# Mutating a minibinder against a SpoIIAA-like protein

The target was a SpoIIAA-like protein from Alkalimarinus, possibly one domain of a longer chain. Its binding site was a largely helical surface where aliphatic and aromatic side chains lay among lysines and glutamates, with loops at the margins.

Target sequence: MSEVLNEKYTIRPAHDILYVSLAGSWSPNDTLRFLTDYKRQVSKYFAQEWACVMQLSELEMLIEEDFQIETFKALNTWGFIKGMGAMAIIVGHENRDHLLFQFEEILKGKQPFQTSVFRSNEEADAWLRLRGFKAKLLAEEYGALQFGS

Starting minibinder, 93 residues: MFEFLKFFLLGRLSKEEKVEEAKEALEEAKDKSDSDFEEIEDYVILLLSFILGDNFDFLEKYRELKKSKNREAIPKFARDALDKVIESGIISS

Folding the sequences together gives this model.
Amino acid sequence: MSEVLNEKYTIRPAHDILYVSLAGSWSPNDTLRFLTDYKRQVSKYFAQEWACVMQLSELEMLIEEDFQIETFKALNTWGFIKGMGAMAIIVGHENRDHLLFQFEEILKGKQPFQTSVFRSNEEADAWLRLRGFKAKLLAEEYGALQFGS
Amino acid sequence: MFEFLKFFLLGRLSKEEKVEEAKEALEEAKDKSDSDFEEIEDYVILLLSFILGDNFDFLEKYRELKKSKNREAIPKFARDALDKVIESGIISS
Repeated sequence: MSEVLNEKYTIRPAHDILYVSLAGSWSPNDTLRFLTDYKRQVSKYFAQEWACVMQLSELEMLIEEDFQIETFKALNTWGFIKGMGAMAIIVGHENRDHLLFQFEEILKGKQPFQTSVFRSNEEADAWLRLRGFKAKLLAEEYGALQFGS
Repeated sequence: MFEFLKFFLLGRLSKEEKVEEAKEALEEAKDKSDSDFEEIEDYVILLLSFILGDNFDFLEKYRELKKSKNREAIPKFARDALDKVIESGIISS
């Protein structure tokens, strides 16, 4: 299993789920690198329906807000075209108004995939299991998978 | 090739630029292998989804067509959607 790991994001495919975490403040260049890596991971590992888990608790800011919102909307639409059936968003206990608004705007409106917001990985995984995705990972299992890559 | 840059800037293209890009991509698709062909088709559908705005039914129908083995239906689906956008005046009313 090949994962992407750096200070601004991680992208880890596991079964039929793409686990993504975002951190820090993002310039448009940070988003461009993320798009490239995200698309590459999806194309390499998923041939059938899959789901995305987006861990946002360490994300601080998206610079050039309107551009970033449109860019993430495009990524989510592309993801659906490539088989994404659900997206779980994980926010920390600290929900900044601007960041929450940005991601609500990205996901608002009619979407052809299911979306929901959670406070923990465990809640997101349980929700995805109800939708038929192979999300049986506990917190300790996440650590074990991370080690094995 | 600027495929990932075009994707990145997709929200910045004018509606007319999106239409022209879709026309060019559909012409390019006629002569491509299966793997390249699918990537070009996905790009065209992405362009059209941004033009349409309320794109839930459009995207869902496309994904159902991709699951079928009727690959010949996809170029017609994309062409019909493009023609509808042009004829309705969404771009050049």

All structures and binding effects described here were predicted by computation, and none was measured. In each round a script placed mutations in the best binder so far, called the template, and the variant was compared with it. Mutated positions always belong to the binder.

Round 1. The mutations were p.Phe8Tyr and p.Asp42Arg. Phe8, in the binder's first helix, had rested against the target's Leu32 and Phe67, while Asp42, in the third, had touched the target's Ile81 and formed a salt bridge with its Lys82. The change was predicted to hurt binding severely, and the template stood. No reliable complex emerged. Arginine would have faced a like charge, and tyrosine would have brought a hydroxyl to a nonpolar patch, so either could have been responsible.

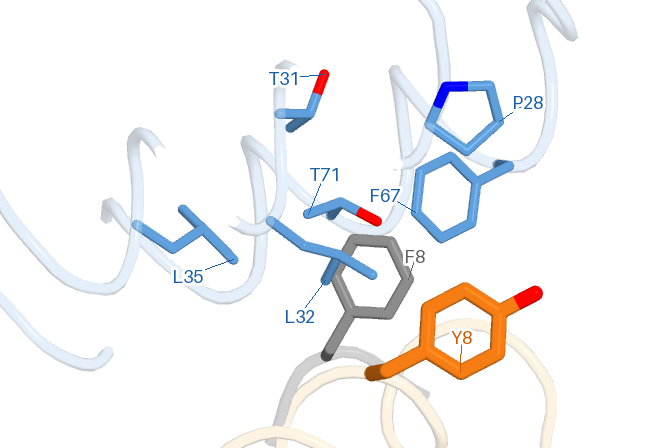
The p.Phe8Tyr mutation near the target's Leu32, Leu35 and Phe67, with the old side chain gray, the new one orange and target residues blue. In every panel, a dashed line is a polar contact in that particular model; only those that persist from model to model count as bonds in the text.

Round 2. This round combined p.Leu10Ile, p.Phe56Ala and p.Asn70Asp. Leu10 had grazed the target's Ala74, and Asn70, in a loop, had no lasting contact. Phe56, in the fourth helix, had lain against the target's loop residues Lys110, Gln111 and Pro112. The variant was predicted to bind far more tightly and became the template. Ala56 still touched Lys110 and Pro112, and the binder's Asp57 gained a salt bridge to Lys110, while contacts at the other two positions were unchanged. Removing the ring may have let the helix settle against the loop, although no mutation was tested alone.

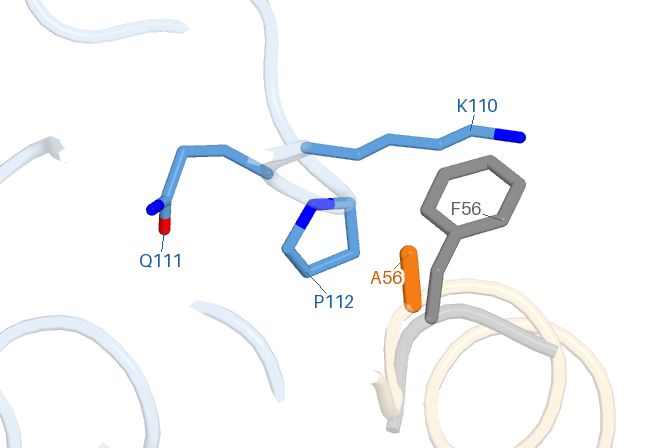
The p.Phe56Ala mutation beside the target's Lys110, Gln111 and Pro112.

Round 3. Next came p.Phe7Tyr, p.Asp54Gly and p.Glu60Asp. Phe7 had nestled among the target's Leu35, Ala74, Leu75 and Trp78, Glu60 had touched its Pro112, and the loop residue Asp54 had no regular partner. Against the template, predicted binding was much weaker, and the variant was dropped. It could not be placed on the target with confidence. Burying a hydroxyl in that hydrophobic pocket was one plausible cost, but glycine might also have loosened the loop, and aspartate suits helices less well than glutamate.

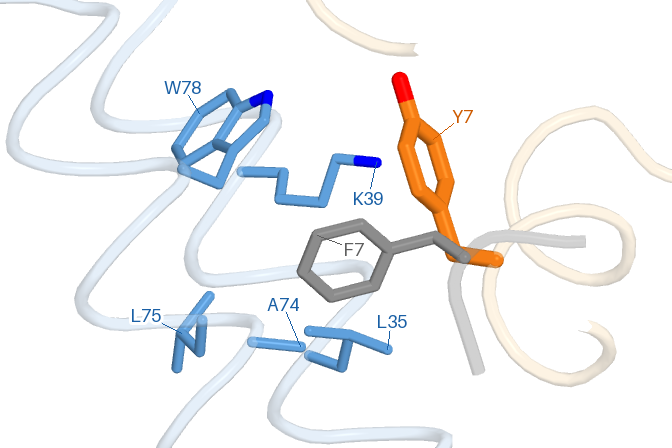
The p.Phe7Tyr mutation among the target's Leu35, Ala74, Leu75 and Trp78.

Round 4. The first helix and the chain's start received p.Met1Trp, p.Phe4Leu and p.Phe8Ile. Phe4 had contacted the target's Leu32, Phe8 its Pro28 and Phe67, and Met1 nothing consistently. The change badly hurt predicted binding and was not kept. Modelling yielded no dependable arrangement. Leucine and isoleucine preserved nonpolar character but gave up two broad rings, which suggested that size and shape mattered here. The tryptophan's part remained unknown.

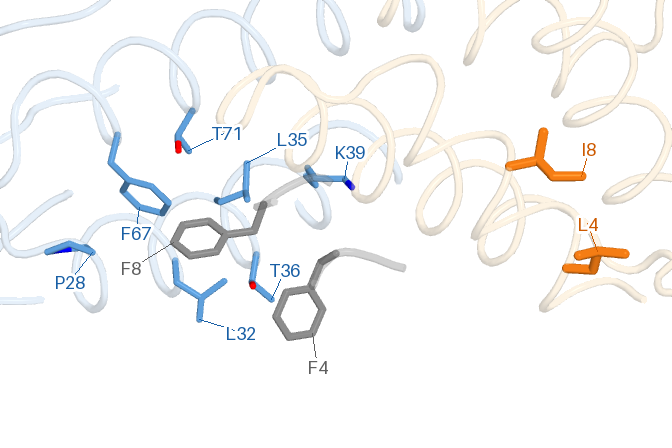
The p.Phe4Leu and p.Phe8Ile mutations facing the target's Pro28, Leu32, Leu35 and Phe67.

Round 5. The mutations were p.Met1Glu, p.Ile10Met and p.Arg63Asn. Met1 had no stable contact, and Ile10 only brushed the target's Ala74. Arg63, in the fourth helix, had paired with the target's Glu49 and hydrogen-bonded to the backbone of its Phe80, Gly83 and Met84. This variant was expected to bind far less tightly than the template, which remained. No convincing complex was found. Asparagine is short and neutral, so loss of the arginine's network was the most evident explanation, though not an isolated one.

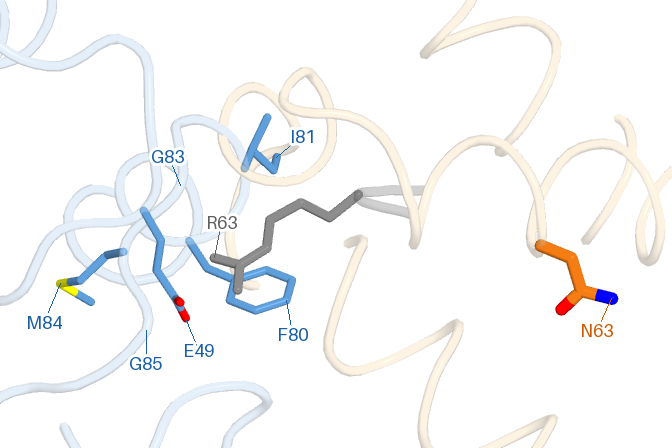
The p.Arg63Asn mutation near the target's Glu49, Phe80, Gly83 and Met84.

Round 6. This variant carried p.Leu46Ile, p.Phe50Trp and p.Ala56Ser. In the third helix, Leu46 had met the target's Thr77, and Phe50 its Lys73 and Ala74. Ala56 had adjoined the target's Lys110 and Pro112. Compared with the template, computed binding was weaker, and the mutations were discarded. Ile46 now touched Ala74, Trp78 and Ile81, Trp50 touched Glu70 and Lys73, and Ser56 kept alanine's neighbors. The binder's Glu38 replaced its Glu39 as a partner of the target's Lys82, while its Asp57 and Arg63 lost their salt bridges. The reshaped side chains may have improved local packing at the expense of these charge pairs.

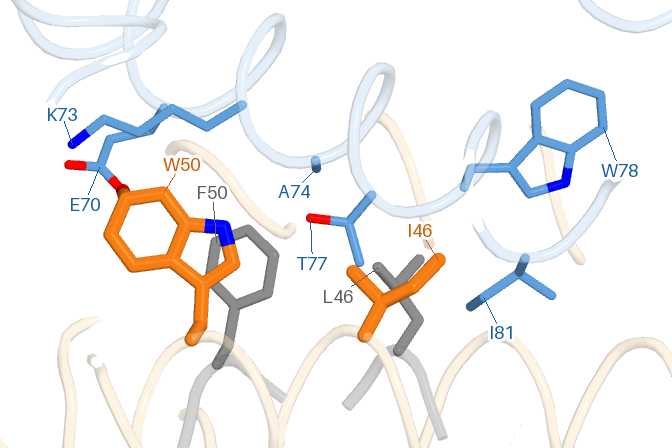
The p.Leu46Ile and p.Phe50Trp mutations along the target's Glu70, Lys73, Thr77 and Trp78.

Round 7. The script introduced p.Met1Lys, p.Arg12Met and p.Ser33Asp. Only Arg12, in the first helix, had a regular contact, lying against the target's Phe67. The change was predicted to be very damaging to binding, so the template stayed. The variant had no trustworthy bound position. A guanidinium group can stack on an aromatic ring, and its loss may have mattered, but so might the charges added at the other two positions.

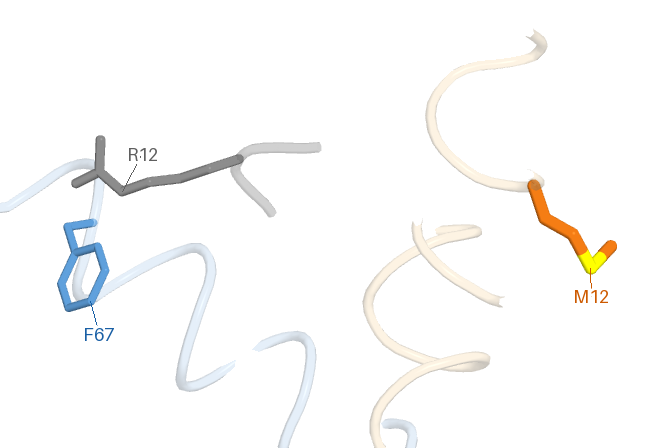
The p.Arg12Met mutation beside the target's Phe67.

Round 8. The mutations were p.Ala25Met, p.Phe50Lys and p.Asp54Tyr. Phe50 had covered the target's Lys73 and Ala74, whereas Ala25, in the second helix, and Asp54 had no persistent contacts. The variant was modelled as binding more tightly and became the template. Lys50 formed a salt bridge with the target's Glu70. Tyr54 hydrogen-bonded to the same glutamate and lay across Lys73, Ala74 and Thr77, while Met25 stayed out of contact. Elsewhere, the binder's Leu46 reached the target's Trp78, and its Arg12 left Phe67. The tyrosine seemingly took over the old ring's packing, while the lysine supplied a complementary charge.

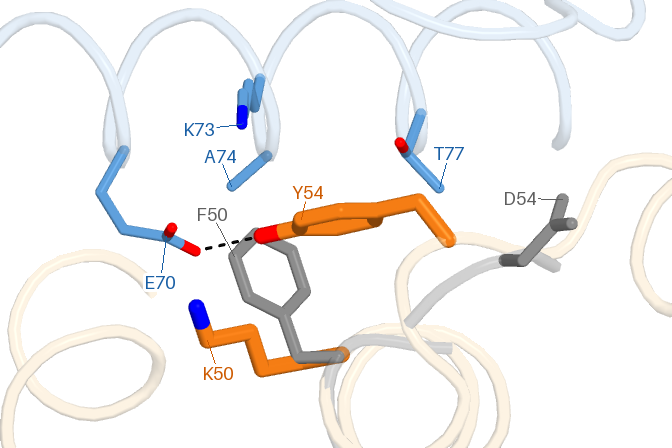
The p.Asp54Tyr and p.Phe50Lys mutations near the target's Glu70, Lys73, Ala74 and Thr77.

Round 9. The fourth helix received p.Tyr62His and p.Lys66Met. Tyr62 had leaned on the target's Ile81, and Lys66 had hydrogen-bonded to that residue's backbone despite the nearby positive charge of the target's Lys82. Relative to the template, predicted binding was far weaker, and neither mutation was retained. His62 still touched Ile81, but Met66 held no contact, and the binder's Phe7, Leu46 and Tyr54 each lost a packing partner. Relief of the charge repulsion apparently did not repay the lost hydrogen bond, the smaller ring, or both.

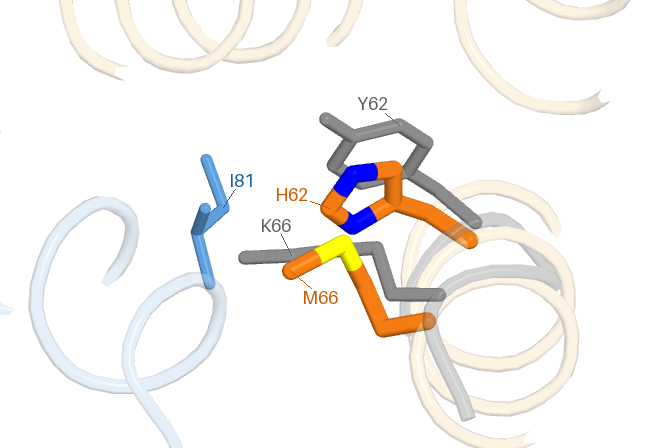
The p.Tyr62His and p.Lys66Met mutations beside the target's Ile81.

Round 10. This round joined p.Glu3Tyr, p.Ser49Arg and p.Glu60Val. Glu3 had formed a salt bridge with the target's Lys39, Ser49 had skimmed its Thr77, and Glu60 had touched its Pro112. The change sharply reduced predicted binding and was set aside. No credible complex remained to inspect. Arginine may have been too large for serine's place, and valine is a poor helix former. Removing two acids while adding a base could also have suited the target's lysines badly.

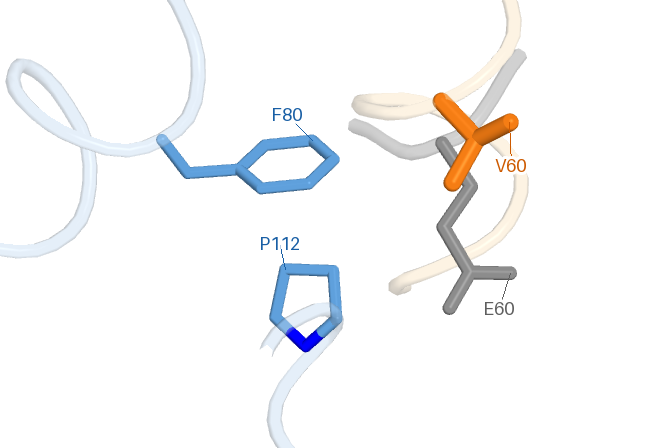
The p.Glu60Val mutation near the target's Phe80 and Pro112.

Round 11. The mutations were p.Ala56Tyr and p.Ile91Val. Ala56 had sat against the target's Lys110, Gln111 and Pro112, while Ile91, in the binder's tail, had no steady partner. The variant was predicted to bind much less tightly, leaving the template in place. Tyr56 touched the target's Phe80 and Pro112, and Val91 remained uninvolved. A few contacts appeared elsewhere, but the binder's Tyr54 lost its hydrogen bond to the target's Glu70, and Lys50 no longer packed there. Together with round 2, this suggested that a ring at position 56 displaced neighboring parts of the interface.

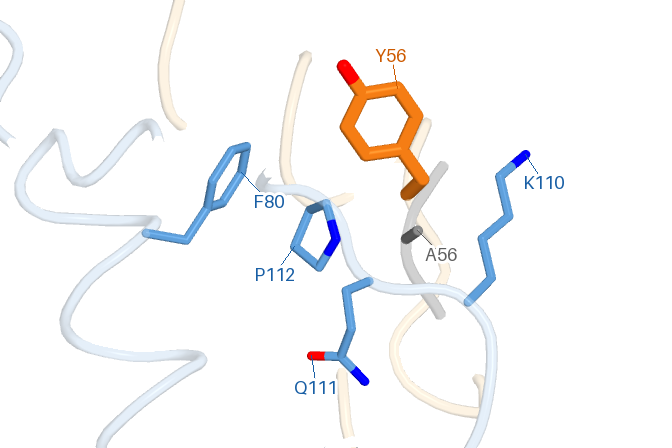
The p.Ala56Tyr mutation among the target's Phe80, Lys110, Gln111 and Pro112.

Round 12. Two glutamines entered, as p.Glu3Gln and p.Arg63Gln. Glu3 had paired with the target's Lys39, and Arg63 had bound its Glu49 and the backbone of Phe80, Gly83 and Met84. Set against the template, computed binding was far weaker, and the variant was abandoned. Gln3 kept a hydrogen bond to Lys39. Gln63 bonded to the backbone of Phe80 and Ile81 but no longer reached Glu49, Gly83 or Met84. As in round 5, an amide seemed a poor substitute for arginine's length and charge, although both salt bridges were lost together.

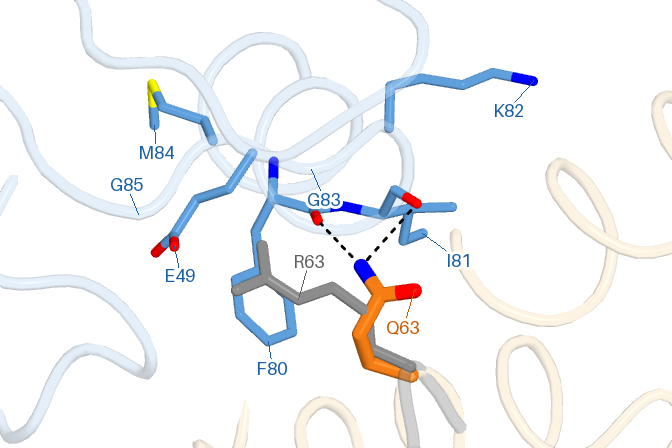
The p.Arg63Gln mutation near the target's Glu49, Phe80, Ile81, Gly83 and Met84.

Round 13. Here p.Glu3Gln was paired with p.Leu59Lys. Glu3 had bridged to the target's Lys39, and Leu59, in the fourth helix, had fitted among its Thr77, Phe80, Ile81 and Pro112. The change was computed to impair binding greatly and was not adopted. The complex could not be modelled reliably. Since Gln3 had been compatible with a bound structure in round 12, the likelier cause was a lysine charge forced into a mostly nonpolar hollow.

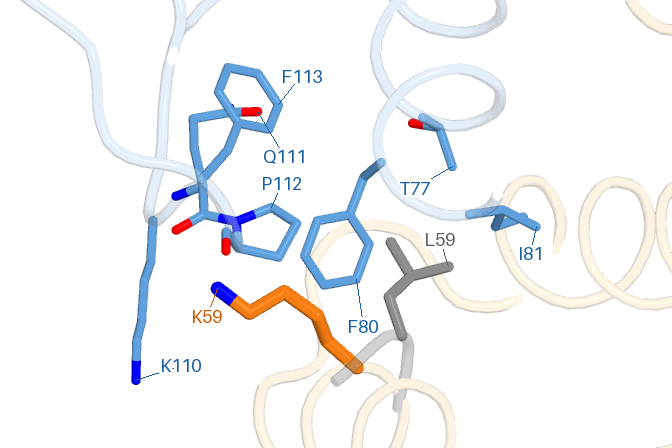
The p.Leu59Lys mutation among the target's Thr77, Phe80, Ile81 and Pro112.

Round 14. The first helix received p.Glu3Tyr and p.Phe7Ile. Glu3 had held its salt bridge to the target's Lys39, and Phe7 had touched that lysine along with Leu35, Ala74, Leu75 and Trp78. The variant was expected to bind more tightly and became the template. Tyr3 made no lasting contact, and Ile7 kept Leu35, Ala74 and Leu75. The binder's Met1 gained the target's Thr36 and Lys39, and its Phe4 gained Leu35, although Asp42, Lys50 and Tyr54 each lost some packing. A smaller nonpolar residue at position 7 may have let the helix reseat. The Glu3 salt bridge was evidently dispensable in this setting.

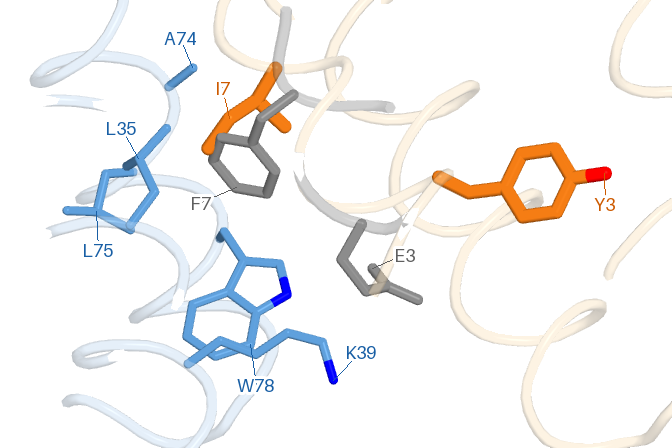
The p.Phe7Ile and p.Glu3Tyr mutations near the target's Leu35, Lys39, Leu75 and Trp78.

Round 15. The mutations were p.Phe8Asn, p.Arg12Tyr and p.Glu60Ile. Phe8 had covered the target's Pro28, Thr31, Leu32 and Leu35. Arg12 now had a salt bridge to the target's Glu64 and again touched Phe67, and Glu60 had rested on its Phe80. Compared with the template, predicted binding was much weaker, and the variant was dropped. The binder shifted on the target: Asn8 only grazed Leu32, Tyr12 lost contact, Ile60 met Pro112, and Met1 left Thr36 and Lys39. Losing both a hydrophobic anchor and a charge pair probably unseated the first helix.

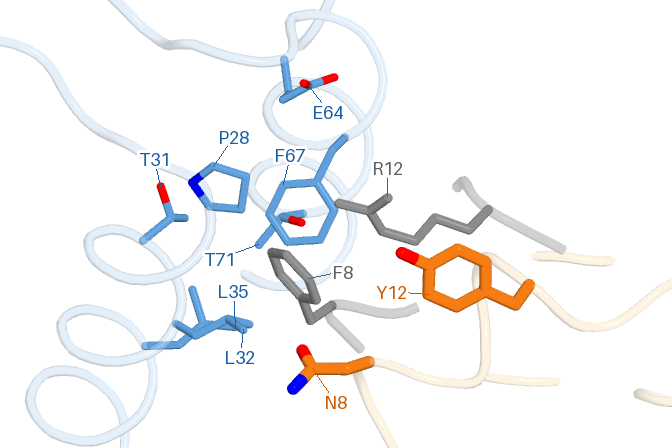
The p.Phe8Asn and p.Arg12Tyr mutations near the target's Leu32, Leu35, Glu64 and Phe67.

Round 16. This round combined p.Arg12Tyr with p.Pro75Glu and p.Glu87Ala. Arg12 had engaged the target's Glu64 and Phe67, while the other two, in the fifth helix, had no regular target contact. The change was predicted to hurt binding substantially, and the template stood. No well-defined complex formed. Loss of the arginine's contacts was the most direct explanation, though effects on the binder's own fold could not be excluded.

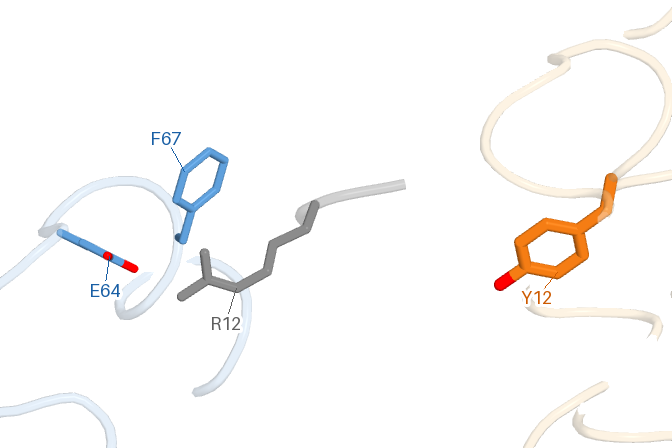
The p.Arg12Tyr mutation beside the target's Glu64 and Phe67.

Round 17. Here p.Arg12Tyr accompanied p.Val19Leu. Arg12 had contacted the target's Glu64 and Phe67, and Val19, in the second helix, had no stable partner on the target. The variant was predicted to bind far less tightly and was not carried forward. Neither new residue held the target. The fourth helix gained contacts with the target's Lys110 and Pro112, but the binder's Phe4 lost Leu75, and its Leu5 and Ile7 lost Leu35. Every variant with Tyr12 had fared poorly, which suggested that the arginine helped secure the first helix, although it was never replaced alone.

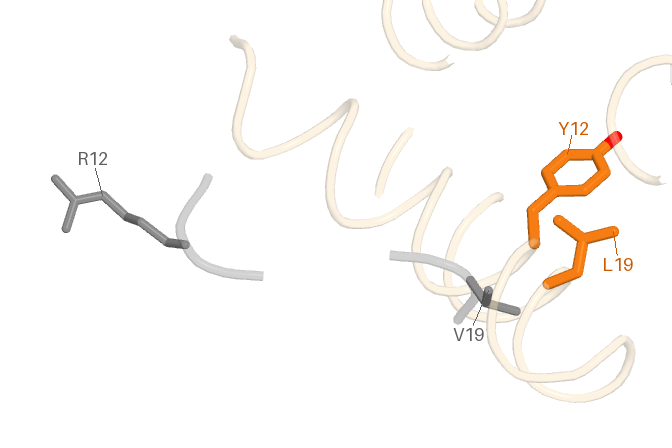
The p.Arg12Tyr and p.Val19Leu mutations, with no target residue near enough to be drawn.

The best design overall came from round 14. It carried p.Glu3Tyr, p.Phe7Ile, p.Leu10Ile, p.Ala25Met, p.Phe50Lys, p.Asp54Tyr, p.Phe56Ala and p.Asn70Asp. Its interface was modelled with confidence, and its predicted binding was far better than that of the starting binder.

Final sequence: MFYFLKIFLIGRLSKEEKVEEAKEMLEEAKDKSDSDFEEIEDYVILLLSKILGYNADFLEKYRELKKSKDREAIPKFARDALDKVIESGIISS

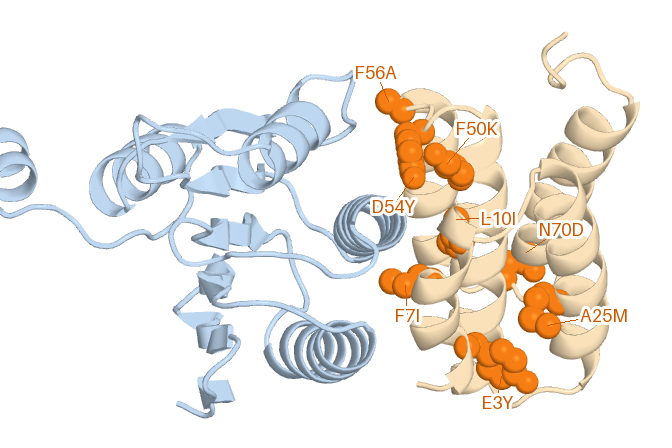
The whole final complex, with the target pale blue, the binder pale orange and side chains that differ from the start shown as orange spheres.

The predictions favored a nonpolar core drawn from three binder helices, though mutations always came in groups and single-position preferences were inferred. The first helix offered Phe4, Ile7 and Phe8 to the target's surface around Leu32, Leu35, Leu75 and Trp78. The third and fourth placed Leu46, Leu59 and Tyr62 against the patch formed by the target's Thr77, Trp78, Phe80 and Ile81. A small alanine was preferred at binder position 56, beside the target's Pro112, and a tyrosine at 54, over its Lys73.

Around that core, the predictions favored complementary charges and backbone contacts. The binder's Arg12 met the target's Glu64 and Phe67, Lys50 met Glu70, and the acids Glu38 and Asp42 met Lys82. Arg63 and Lys66 supplied long, basic side chains by the target's Phe80 and Ile81. The predictions disfavored variants with polar groups at binder positions 7, 8 or 59, smaller side chains at 4 and 8, a ring at 56, a positive charge at 42, or a neutral replacement at 12, 63 or 66.